User: The target is a thioredoxin domain-containing protein from Candidatus Woesebacteria.

Target sequence: MNTPTVENASVAIDLTSEDHIEGKQEAAVTLIEYGDFQCPACAAYYPLIKQLHGDFPDNLKVVFRHYPLTQIHKNAHPAARSAEAANLQGKFWEMHDKLYEQQEEWSNLGDPKDKFVEYADSIGLDKDKFLEDYDSQTVKDRIAVDITSGDRLGVNATPTFYLDGVKLSSVKSYQEFKDMVIREIQSKASQ

Starting antibody Fv: VH: QVQLVQSGAEVKKPGSSVKVSCKASGYTFTDYTIHWVRQAPGQGLEWMGVIYFYDGDTDYNQRFKGRVTITADESTSTAYMELSSLRSEDTAVYYCARGFGSSSAMDYWGQGTLVTVSS VL: DIVMTQTPLSLSVTPGQPASISCRSSRSLLDSNGFNYLHWYLQKPGQSPQLLIYKVDVLNIGVPDRFSGSGSGTDFTLKISRVEAEDVGVYYCSQSVETPYTFGQGTKLEIK

Model: Every structure and outcome here is predicted, not measured.

User: Numbering each chain sequentially, heavy G99 has no steady contact, while heavy F100 and S104 graze target N156 and Q71. Would heavy G99→R + F100→Y + S104→V improve the binder?

Model: Probably not; it looks worse, with no reliable pose. Larger side chains may crowd CDR-H3.

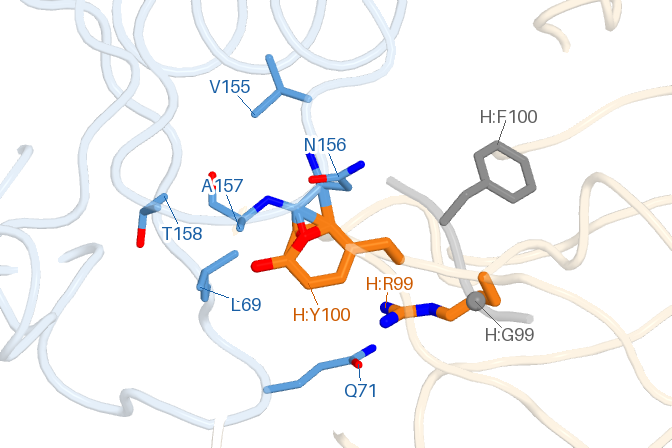
Heavy G99→R + F100→Y near target Q71 and N156, with old side chains gray, new ones orange and the target blue. Dashes in these pictures mark polar contacts in a single prediction; a bond that most other predictions lack is treated as absent in the text.

User: Heavy D55 grazes target P40, heavy S103's backbone hydrogen-bonds to target Q71, and light Y37 rests against Q71. Would heavy D55→R + heavy S103→F + light Y37→D be a step backward?

Model: Yes, predicted binding worsens. The pose is uncertain, but Q71's surroundings may be disrupted.

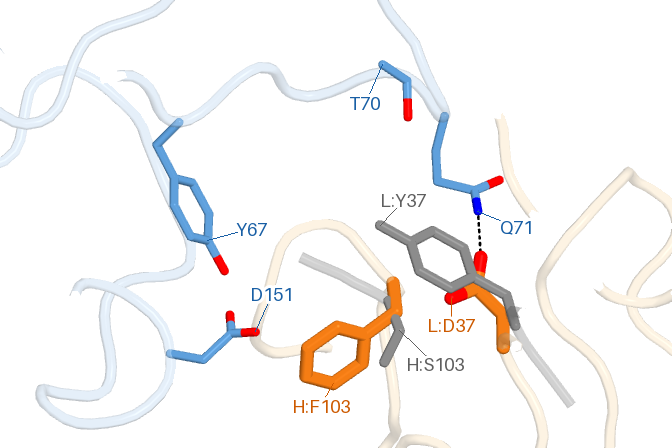
Heavy S103→F + light Y37→D near target T70 and Q71.

User: Heavy Y52 contacts target I72. Heavy S102 and light S96 hydrogen-bond through their backbones to target Q71, S102 also to Y67. Is binding better or worse after heavy Y52→R + heavy S102→T + light S96→A?

Model: Worse, the predictions suggest. Without a trustworthy pose, the cause stays open.

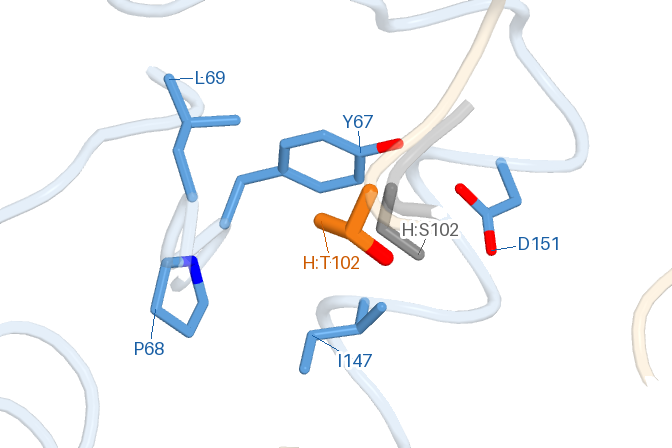
Heavy S102→T near target Y67 and P68.

User: Heavy D31 grazes target N156, heavy Y32 leans on it, and light S32 contacts and hydrogen-bonds to target H77. What would you expect from heavy D31→S + heavy Y32→D + light S32→A?

Model: Probably stronger binding, making this the best design so far. The pose shifts: heavy S31 hydrogen-bonds to target T158, heavy D32 and light A32 lack steady contacts, and heavy S102 loses its backbone bonds. The small serine's new bonding may help, though no substitution is isolated.

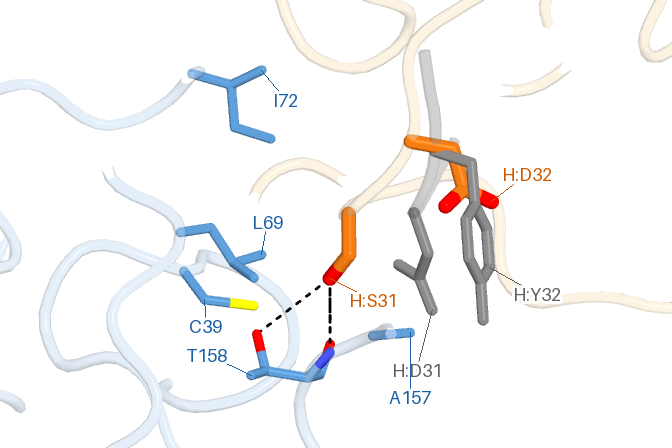
Heavy D31→S + Y32→D near target A157 and T158, with the binders superimposed.

User: Heavy S103 now grazes target Q71, while light Y37 lies against it and hydrogen-bonds to target T70. Would heavy S103→H + light Y37→V help?

Model: Probably not; it looks far worse, with no dependable pose. Valine cannot supply that hydrogen bond, and histidine may crowd Q71.

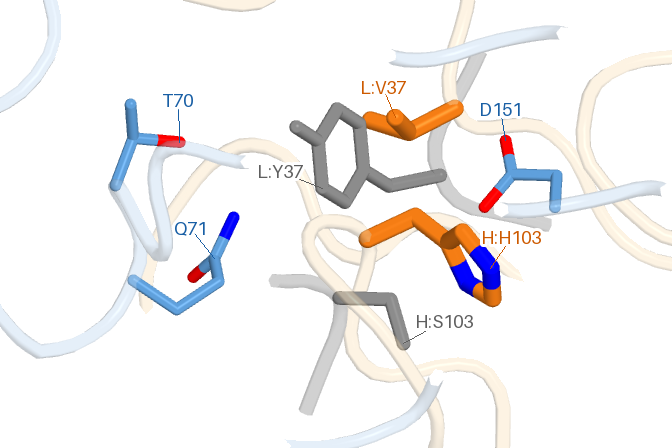
Heavy S103→H + light Y37→V near target T70 and Q71.

User: Heavy Y52 touches target I72, and heavy R98 brushes target N156. Would heavy Y52→F + R98→Y be a setback?

Model: Yes, predicted binding drops sharply and the pose is unresolved. Arginine at CDR-H3's base often supports the loop, which might matter here.

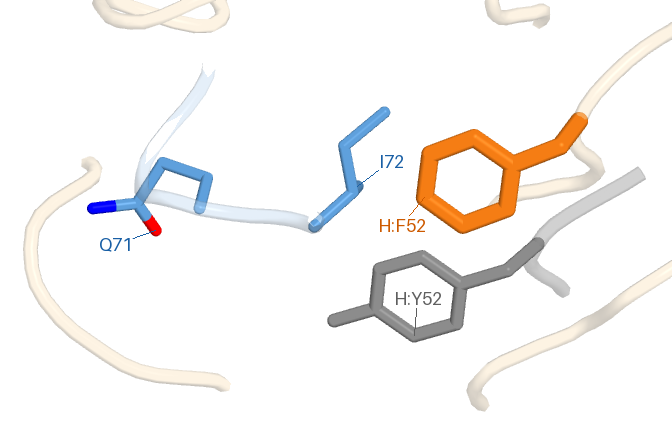
Heavy Y52→F near target Q71 and I72.

User: Heavy Y54 sits against target P40. Better or worse after heavy Y54→P?

Model: Worse, in the prediction, with no convincing pose. Proline removes the aromatic surface and may distort CDR-H2.

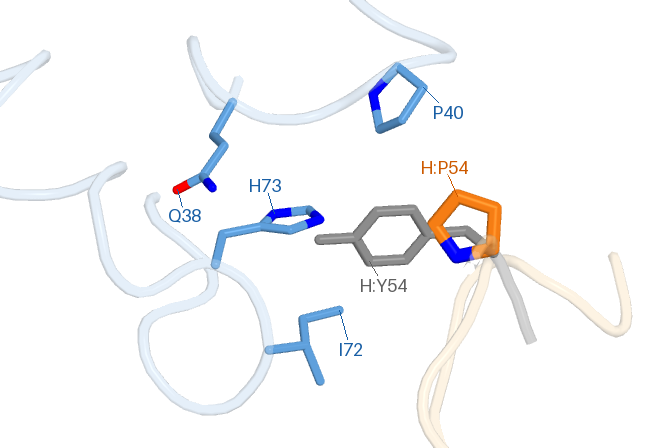
Heavy Y54→P near target P40 and I72.

User: Heavy F29 has no steady contact, and heavy F100 presses on target N156. What should heavy F29→Y + F100→Q do?

Model: Probably strengthen binding greatly, so both carry forward. Y29 makes no steady contact, and Q100 still meets N156. Hydrogen bonds appear from heavy S104 to target Q71 and light N33 to target H77. Glutamine may suit the polar N156 better, but Y29 could contribute indirectly.

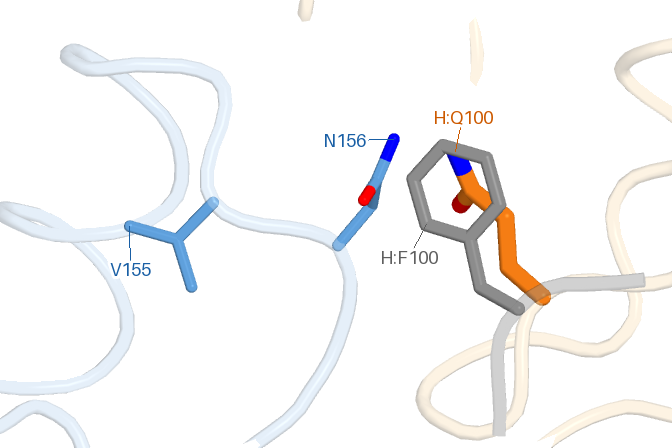
Heavy F100→Q near target V155 and N156.

User: Heavy S102 nestles against target Y67. Would heavy S102→R make the binder better?

Model: Probably not; it looks much worse. No pose is credible, and arginine may be too large here.

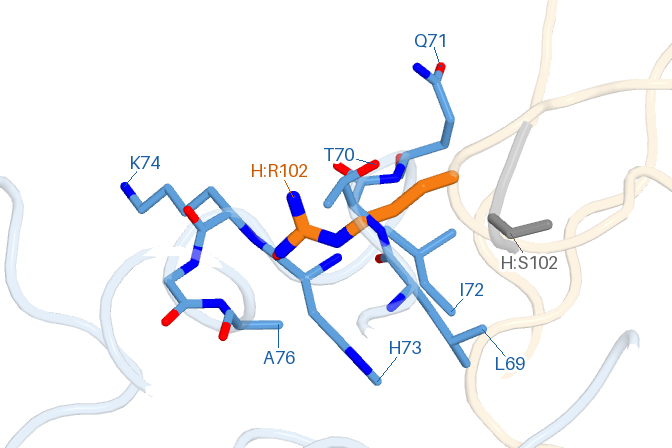
Heavy S102→R, overlaid on the earlier pose, near target T70 and Q71.

User: Heavy Y52 contacts target I72, while light N33 and Y37 hydrogen-bond to target H77 and T70, respectively. Would heavy Y52→Q + light N33→L + light Y37→H be a step backward?

Model: No, the prediction is more like standing still, so they are not kept. Q52 still touches I72, L33 rests on T70 and H77, and H37 grazes Q71. Light S96 gains a backbone bond to Q71. These contacts may offset the lost hydrogen bonds.

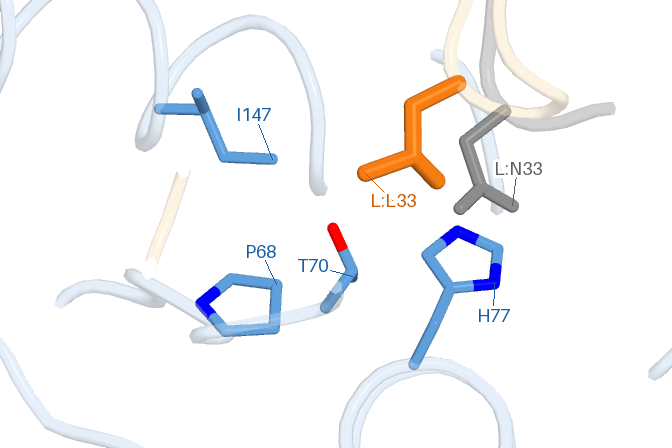
Light N33→L near target T70 and H77.

User: Heavy D107 brushes target N156, and light framework Y54 skims target D151 and V155. Better or worse after heavy D107→L + light Y54→T?

Model: Worse, by prediction. L107 still brushes N156, while T54 has no steady contact. Such faint contacts explain little; loop support may suffer.

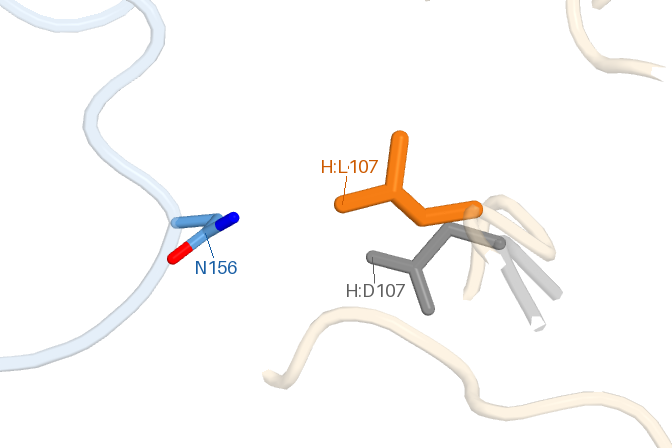
Heavy D107→L near target N156.

User: Heavy Q100 meets target N156, light Y37 hydrogen-bonds to target T70, and light D57 has no steady partner. What would heavy Q100→F + light Y37→R + light D57→S do?

Model: Probably weaken binding severely, leaving no reliable pose. That fits a preference for Q100, though either light substitution could be responsible.

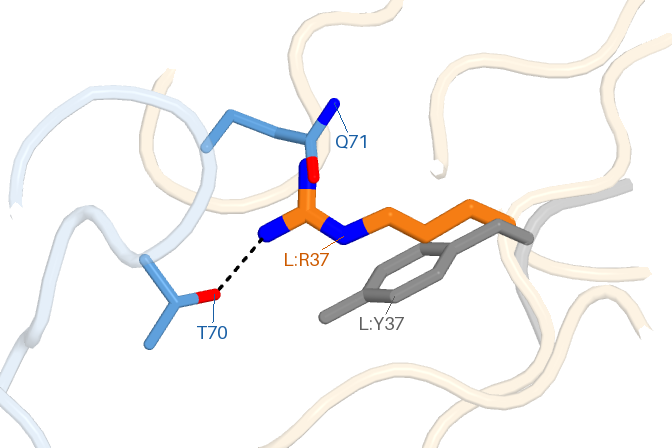
Light Y37→R near target T70 and Q71.

User: Heavy D32 has no steady contact. Would heavy D32→Y improve things?

Model: Probably, yes, and greatly; it becomes the best design so far. The restored tyrosine hydrogen-bonds to target N156 and lies against N156 and A157. Heavy S31 gains contact with A157 and a bond to target T158's backbone. Tyrosine seems to reach where aspartate cannot, suggesting that round four gained despite Y32→D.

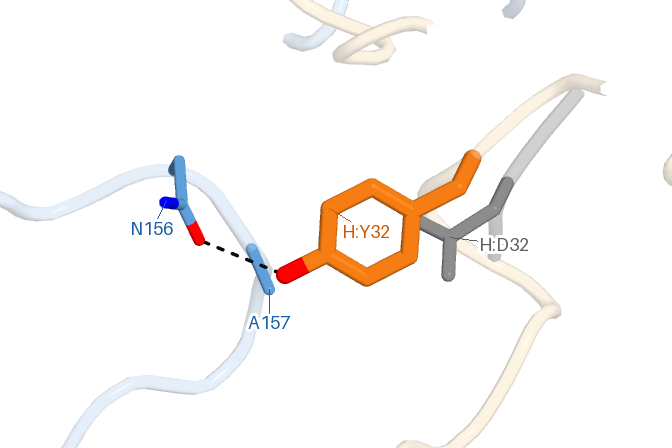
Heavy D32→Y near target N156 and A157.

User: Light I61 has no steady contact. Would light I61→N be a step backward?

Model: No, predicted binding stays level, so it is not kept. N61 also lacks steady contacts, presumably sitting outside the interface.

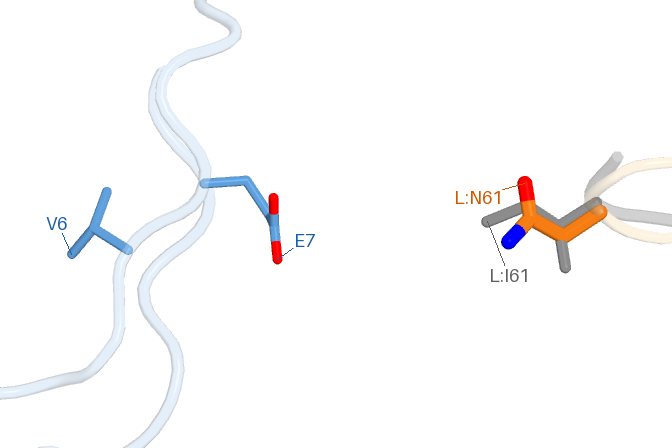
Light I61→N with target V6 and E7.

User: Which design is best overall?

Model: Round thirteen's, carrying heavy F29→Y + heavy D31→S + heavy F100→Q + light S32→A. It is predicted to bind far better than the start, with a confidently modelled interface.

Final sequence: VH: QVQLVQSGAEVKKPGSSVKVSCKASGYTYTSYTIHWVRQAPGQGLEWMGVIYFYDGDTDYNQRFKGRVTITADESTSTAYMELSSLRSEDTAVYYCARGQGSSSAMDYWGQGTLVTVSS VL: DIVMTQTPLSLSVTPGQPASISCRSSRSLLDANGFNYLHWYLQKPGQSPQLLIYKVDVLNIGVPDRFSGSGSGTDFTLKISRVEAEDVGVYYCSQSVETPYTFGQGTKLEIK

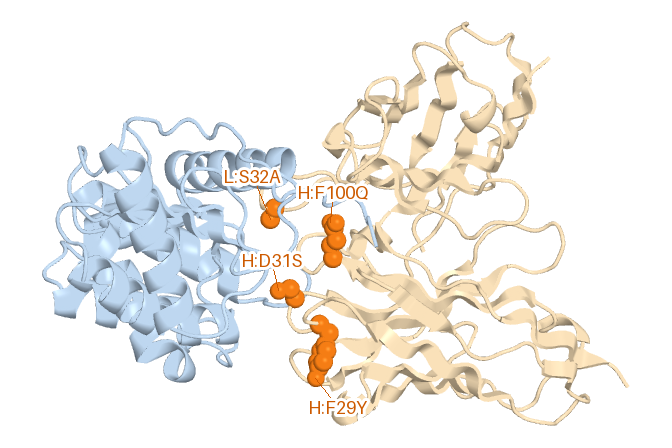
The final complex, with the target pale blue, the binder pale orange and changed side chains as orange spheres.

User: What does this target want from a binder?

Model: At target N156 to T158, the predictions favor heavy Y32 for its ring and hydrogen bonding, the clearest isolated gain. Small polar heavy S31 and glutamine at heavy 100 also appear suitable, though each arrived with other substitutions.

Around target Y67, T70 and Q71, they favor compact heavy G101, S102 and S104, with hydrogen-bonding tyrosines at light 37 and 101. Heavy Y52 covers target I72 and light N33 bonds to target H77, although glutamine and leucine, respectively, are tolerated together with light H37. Light F35 covers the nonpolar target A144 and I147, and light K55 forms a salt bridge with target D151; neither is varied here.

The predictions argue against arginine at heavy 102, proline at heavy 54 and aspartate at heavy 32. Bulky residues at heavy 103, and aspartate, valine or arginine at light 37, also look risky, but only on evidence from combined substitutions.